# Designing a nanobody against a peptidoglycan-binding protein

The target is a peptidoglycan-binding protein from Gammaproteobacteria, possibly a single domain of it: MEGLIIDVPRGVTQIGALDVVTLNRGRRDGLLEGNVLAVIKTGETVRDRQTGEPLKIPDEAAGWLMVFRSYDRLSYGLVLKATRSLAVLDKVRNP

The starting nanobody is: QVQLVESGGGLVQAGGSLRLSCAASGFTDDDIFIAWYRQAPGKEREWVAAILVDTGGTRYADSVKGRFTISRDNAKNTVYLQMNSLKPEDTAVYYCNVVDIESAETPHQYWGQGTQVTVSA

A model of the two together, with the target as the first chain:
Amino acid sequence: MEGLIIDVPRGVTQIGALDVVTLNRGRRDGLLEGNVLAVIKTGETVRDRQTGEPLKIPDEAAGWLMVFRSYDRLSYGLVLKATRSLAVLDKVRNP
Amino acid sequence: QVQLVESGGGLVQAGGSLRLSCAASGFTDDDIFIAWYRQAPGKEREWVAAILVDTGGTRYADSVKGRFTISRDNAKNTVYLQMNSLKPEDTAVYYCNVVDIESAETPHQYWGQGTQVTVSA
């Protein structure tokens, strides 16, 4: 299972532990209350202006969350730990 | 080595109180997440409350805010759920859930066997 964070709390400068986030995956994707997911910041591909070559910035683990409410196509996650501020479009997947 | 021991369930009249305990041993004290869930007959399992052991931070489901308090005894590695102003709708099997974030790259998750709480009208 692989999905995205699609909503985060407004008015918070950093999204971390105990914050609630919304995921674009739910029961149809096998997510149930209590499931723990990894949060991943996807690296972009950029171009080296000196060499012209594309360079892939590595993906980085950013934390863990637990699904505490799951609907058909979306769910809510409670952040357990964050090593980076979490954001909309951060990837989630099974550990 | 890892052990979860739940206790404190029982029968109580509406308006009463109960205190659930979850004794969690065999974990480090740093990156442990502890939560209570409940499941009533014919319903899906529902999150109730959570505590982060390292910071003491807590969070509650809307249905229990103001009535339930999650807390930890630092010396005993025991987490409590103080349940006040109980309603018949709180009747469920209550489960302790522990997530050990530091134990490996993949967090380890543990569930207790559950303790029955019954609130009579």

Numbering is sequential along each chain, with no antibody scheme. The site is mostly strand, including the target's hydrophobic L18, V36, W64, M66, F68, L78 and L80, along with its charged R27, E33 and K81.

All structures and binding changes here come from a computational model, not from measurement. Each variant is compared with the working design, the best so far. Mutations are always in the binder, and target residues are marked as such.

## 1. F33Y + I101V + T106A

Problem: Is F33Y + I101V + T106A predicted to weaken or strengthen the binder's grip?

Solution: Weaken it, so the starting design stays. In CDR1, Y33 keeps the phenylalanine's contacts with target M66, L78 and L80 and adds target L18. In CDR3, V101 gains target W64 and a backbone hydrogen bond to target K81, while A106 only grazes target P95, where threonine rested. The tyrosine hydroxyl may suit this greasy patch poorly, but no mutation is isolated.

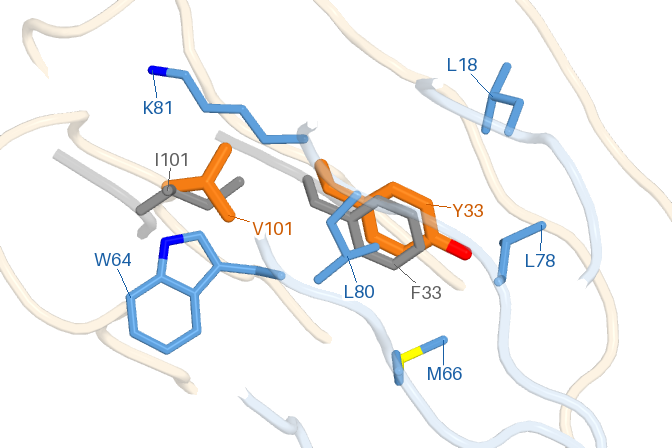
F33Y and I101V near target L18, W64, M66, L78, L80 and K81, with old side chains gray, new ones orange and target residues blue. The close-ups each come from a single predicted structure, whose polar contacts are dashed; the text follows the consensus of the predictions, so the two can differ.

## 2. P107A

Problem: Can the P107A variant out-bind the working design in the model?

Solution: Yes, it can, and it becomes the working design. This CDR3 position gives up target V36 but keeps target W64. Nearby, binder S103 gains a backbone hydrogen bond to target W64, and binder A104 reaches target A61. Removing proline's rigid ring plausibly lets the loop settle along the target strand.

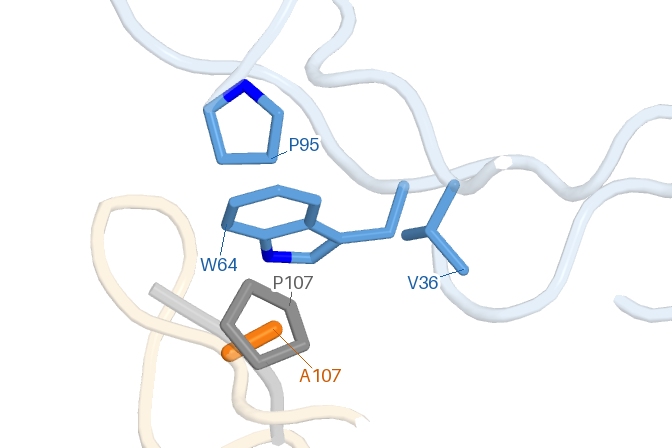
P107A with target V36, W64 and P95.

## 3. L52D + S103D + A104V

Problem: What happens to predicted binding with L52D + S103D + A104V?

Solution: It is roughly unchanged, and the working design stays. CDR2 position 52 skims the target before and after. D103 keeps the backbone hydrogen bond to target W64. V104 adds its own, and extends from target A61 to A62 and T83. These added contacts bring no net gain.

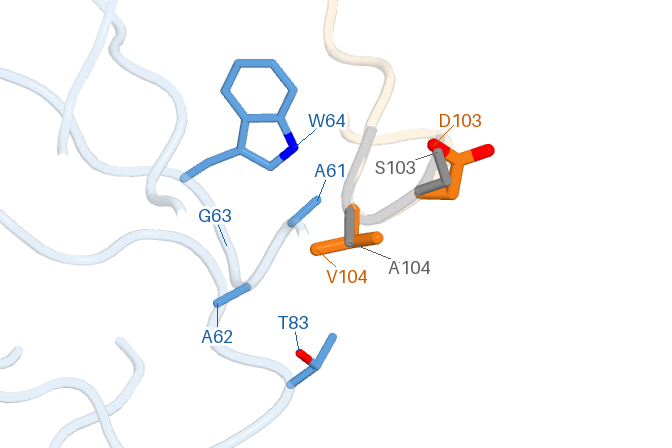
A104V and S103D with target A61, A62, G63, W64 and T83.

## 4. S103A + E105D

Problem: If the binder carried S103A + E105D, would its predicted binding get stronger?

Solution: No, it would weaken, so both are dropped. A103 loses the backbone hydrogen bond to target W64. Binder A104 picks one up but leaves target A61, and position 105 remains marginal. Since alanine offers the same backbone as serine, a change in loop shape is a plausible cause.

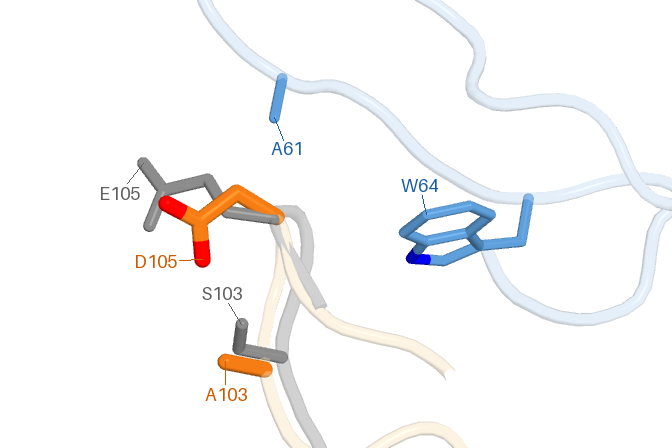
E105D and S103A with target A61 and W64.

## 5. F33L + S103V + E105L

Problem: Is the predicted effect of F33L + S103V + E105L beneficial, detrimental or neutral?

Solution: Strongly detrimental, and none is kept. L33 holds target M66 and L80 but loses L78. L105 now leans on target W64, yet V103 loses its hydrogen bond there and has no steady contact. Binder I101 also leaves target L80, and binder A104 leaves target A61, suggesting that CDR3 has been unseated.

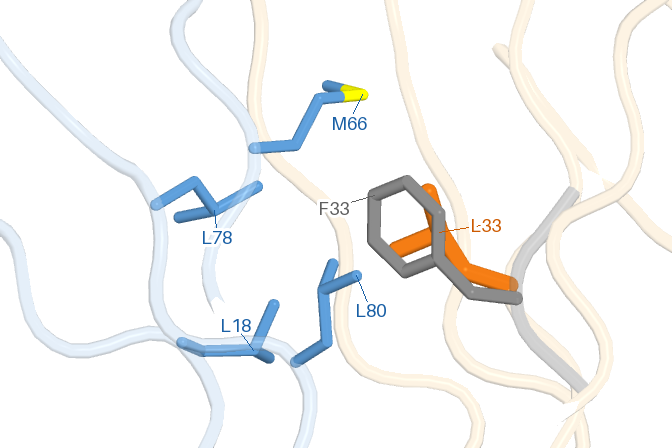
F33L with target L18, M66, L78 and L80.

## 6. A104V

Problem: Does A104V weaken or strengthen the modelled grip?

Solution: Neither, so it is not adopted here. The larger side chain adds target K81 and T83 to its contact with target A61. Binder D31, however, stops nestling against target K81, so one contact may simply replace another.

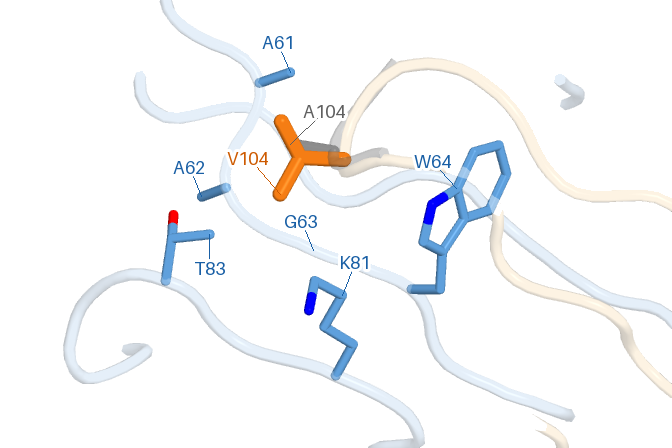
A104V with target A61, A62, G63, W64, K81 and T83.

## 7. D29S + F33V + A104V

Problem: Is D29S + F33V + A104V expected to out-bind the working design?

Solution: Yes, and all three carry forward. V104 makes the same contacts as in variant 6, where it is neutral alone, which points to the CDR1 mutations or the combination. Position 29 has no steady contact either way, and V33 keeps target L80 while giving up M66 and L78. The contacts do not explain the gain.

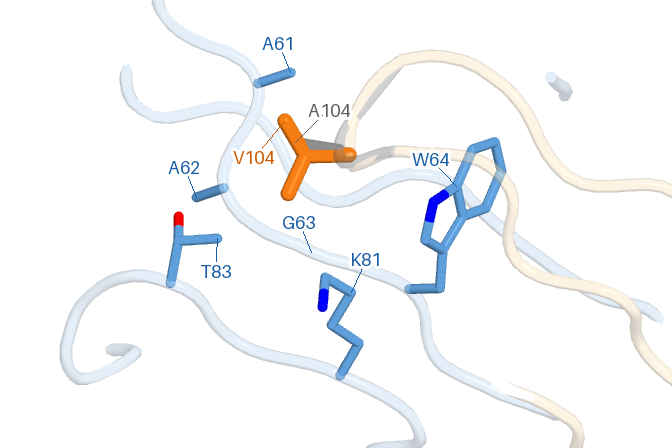
A104V with target A61, A62, G63, W64, K81 and T83.

## 8. N97K + V104K

Problem: What does N97K + V104K do to computed binding?

Solution: Very little, and neither is kept. At the base of CDR3, position 97 goes from grazing target M66 to hydrogen bonding with the target G34 backbone, but binder Q109 loses its own bond there. K104 trades contact with target K81 for a salt bridge to target E60. The exchanges appear to cancel.

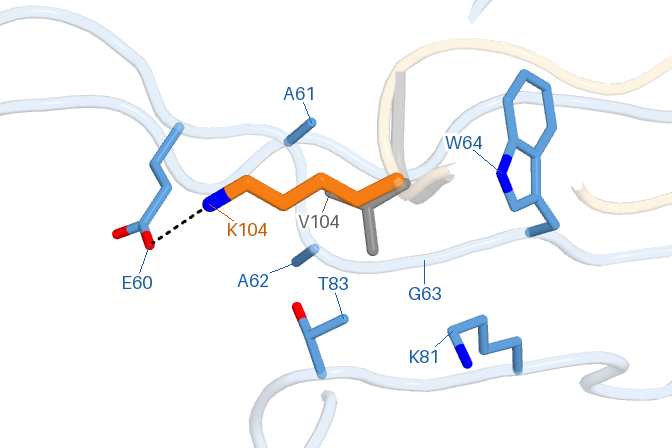
V104K with target E60, A61, A62, G63, W64, K81 and T83.

## 9. R59F + I101T

Problem: Would R59F + I101T strengthen predicted binding?

Solution: No, it would weaken sharply, so both are dropped. In CDR2, R59 lies against target L18 and L78 and hydrogen bonds to the L18 backbone, whereas phenylalanine retains only target L78. T101 keeps target W64, L80 and K81 and adds a backbone hydrogen bond to the last, but brings a hydroxyl among hydrophobic groups. Either mutation could be costly.

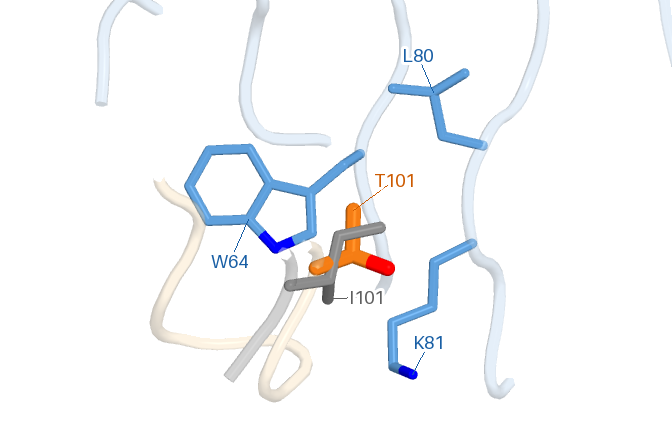
I101T with target W64, L80 and K81.

## 10. A35F + T106S

Problem: Which label fits the prediction for A35F + T106S: beneficial, detrimental or neutral?

Solution: Detrimental, so the working design stands. Where CDR1's A35 only brushes target M66, phenylalanine presses on target M66 and L80. Position 106 stays peripheral. Binder Y37, Q109 and W111 lose their packing with target E33, V36 and G34, respectively, suggesting that the ring props the surfaces apart.

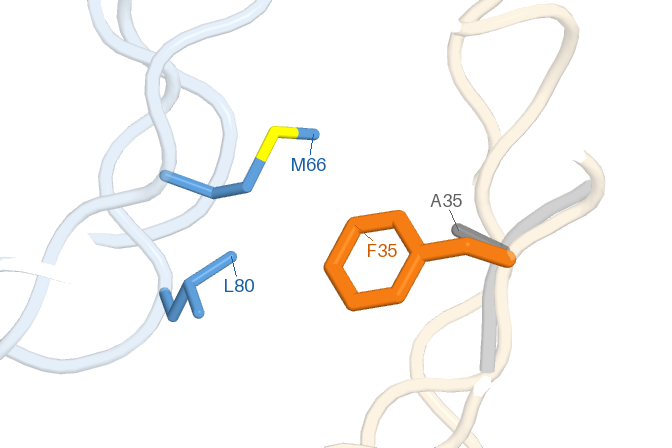
A35F with target M66 and L80.

## 11. D31Q + V104Y + T106M

Problem: Should we expect D31Q + V104Y + T106M to loosen or tighten the grip?

Solution: Neither; the predicted grip is essentially unchanged, and none is kept. Q31 replaces the salt bridge to target K81 with a hydrogen bond and packing. Y104 spreads onto target G63 and A82, while M106, like threonine, hardly meets target W64. Position 104 appears to have room for bulk without rewarding it.

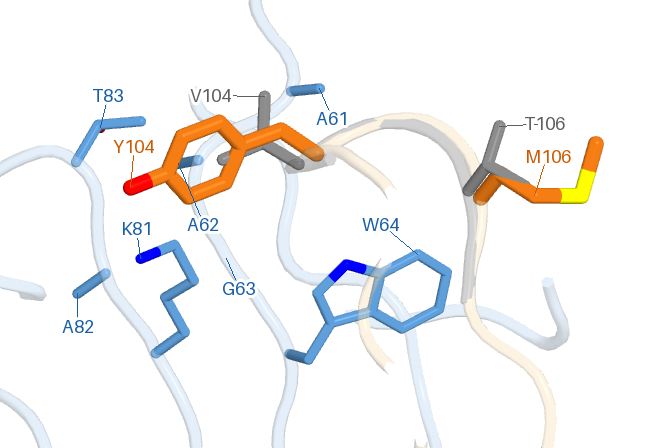
V104Y and T106M with target A61, A62, G63, W64, K81, A82 and T83.

## 12. T58H + R59Y + V99F

Problem: Can T58H + R59Y + V99F beat the working design in predicted binding?

Solution: No, it falls far short and is discarded. H58 loses a faint contact with target L18. Y59 also abandons that residue, lying against target M66 and L78. In CDR3, F99 leaves target L80 for V36 and P95. The pose shifts, pulling framework Y37 off target E33, G34 and M66. The new rings probably fit the original arrangement poorly.

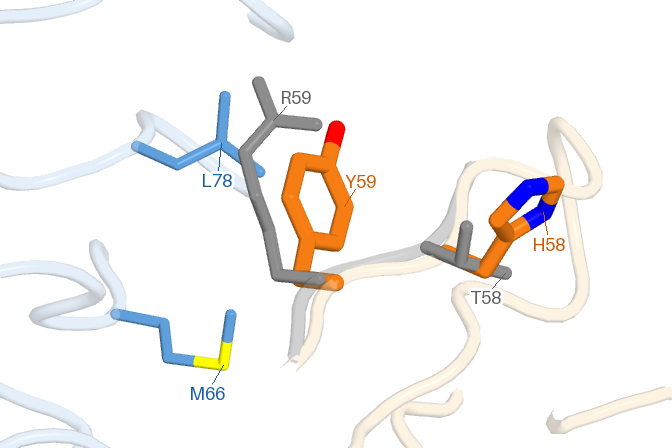
R59Y and T58H with target M66 and L78, the old binder laid onto the new pose.

## 13. A35V + G57S + R59K

Problem: How does modelled binding respond to A35V + G57S + R59K?

Solution: It stays about level, and the working design remains. V35 makes firmer contact with target M66, and CDR2's S57 grazes target L18 as glycine does. K59 loses arginine's hydrogen bond but keeps target L18 and L78. Together with variants 9 and 12, this suggests that a long, flexible, positive side chain matters more than that bond.

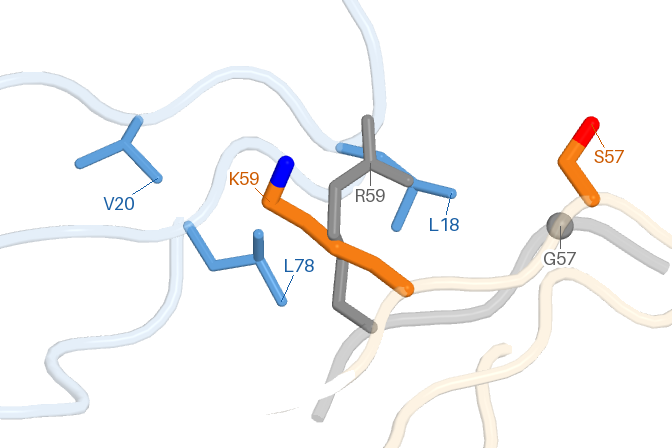
R59K and G57S with target L18, V20 and L78.

## 14. G57N + A107G

Problem: With G57N + A107G, would the binder be predicted to hold more tightly?

Solution: No, it would fare far worse, so both are dropped. In the working design, G57 skims target L18 and A107 rests on target W64. The variant cannot be placed reliably, so its contacts are unknown. Glycine at 107 removes a methyl group and may loosen CDR3 too much, though N57 could contribute.

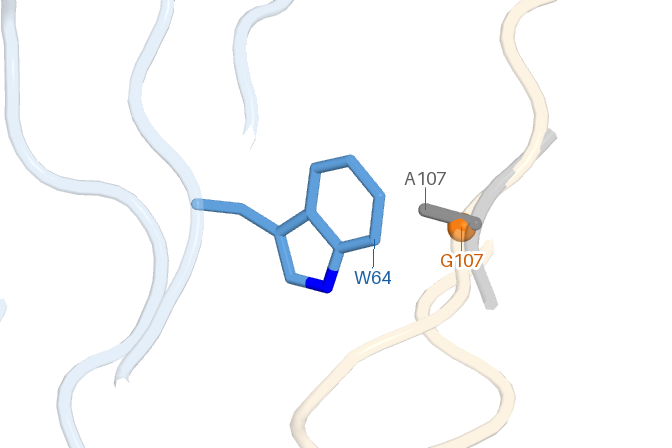
A107G with target W64, the variant laid onto the earlier design's pose.

## 15. G57R + D100E

Problem: Does the model make G57R + D100E beneficial, detrimental or neutral?

Solution: Beneficial, and both join the working design. Unlike glycine, R57 can lay a long side chain against target L18, and it hydrogen bonds to the target A17 backbone. CDR3 position 100 has no steady contact before or after. Arginine is the likelier contributor, although it is not tested alone.

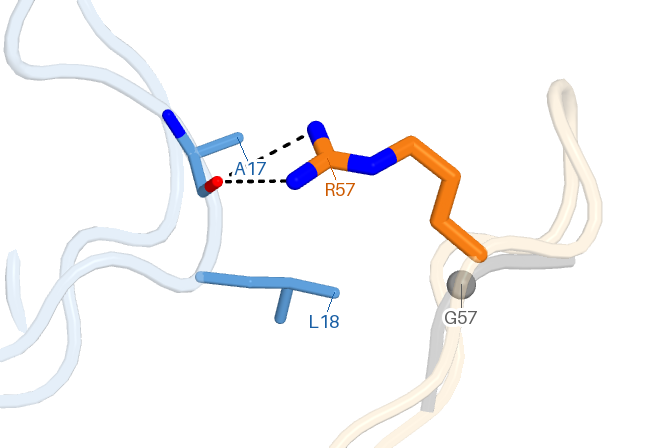
G57R with target A17 and L18.

## 16. D31E + A35T + N97Y

Problem: Does D31E + A35T + N97Y weaken or strengthen the predicted grip?

Solution: Neither, and none is adopted. E31 keeps the salt bridge to target K81 and adds packing, while T35 settles against target M66. Y97 contacts target G34 and M66 and hydrogen bonds to the G34 backbone. Binder Q109 and W111 lose their hold on target G34, so the tyrosine seems to substitute for existing contacts.

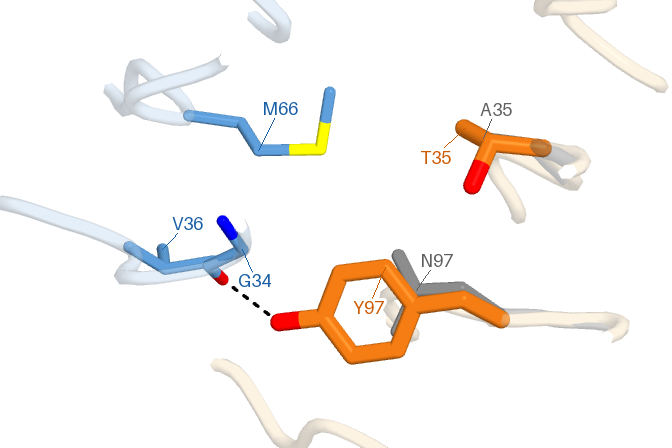
N97Y and A35T with target G34, V36 and M66.

## What the target wants

The best design is variant 15: QVQLVESGGGLVQAGGSLRLSCAASGFTSDDIVIAWYRQAPGKEREWVAAILVDTGRTRYADSVKGRFTISRDNAKNTVYLQMNSLKPEDTAVYYCNVVEIESVETAHQYWGQGTQVTVSA

It carries D29S + F33V + G57R + D100E + A104V + P107A. Its predicted binding is far better than the start's, and its interface is modelled with confidence.

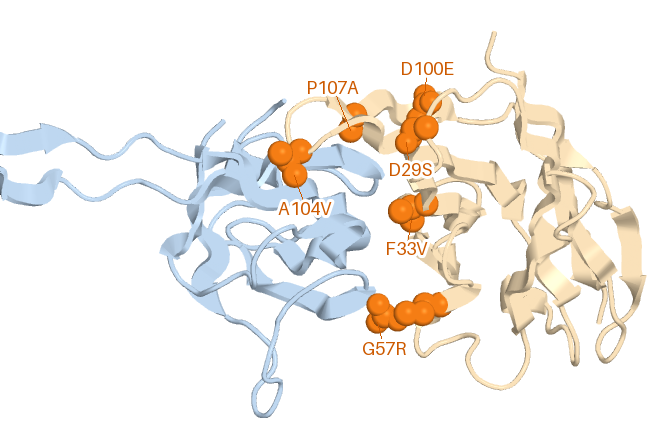
The final complex, with the target pale blue, the binder pale orange and side chains that differ from the start as orange spheres.

The predictions favor compact hydrophobic side chains around target W64 and L80: binder V33, V99, I101 and A107. Replacing proline with alanine at 107 is the only gain traced to a single mutation. They also favor a CDR3 that keeps the backbone hydrogen bond from 103 to target W64, as serine and aspartate do. Beside target A17 and L18, they favor long, positive side chains: arginine at 57, and arginine or lysine at 59.

Around these, binder Y37, Q109 and W111 hold the region of target G34, and binder W47 covers target F68 and L78. Salt bridges join binder E44 to target R27 and binder D31 to target K81. Position 31 also tolerates glutamate or glutamine, and 104 accepts varied sizes.

The predictions disfavor variants with aromatic rings at 35, 59 or 99, tyrosine or leucine at 33, alanine or valine at 103, valine or threonine at 101, or glycine at 107. Each appears only alongside other mutations, so these are cautions rather than isolated effects. Extra contacts often bring no predicted gain when they come at the expense of existing ones.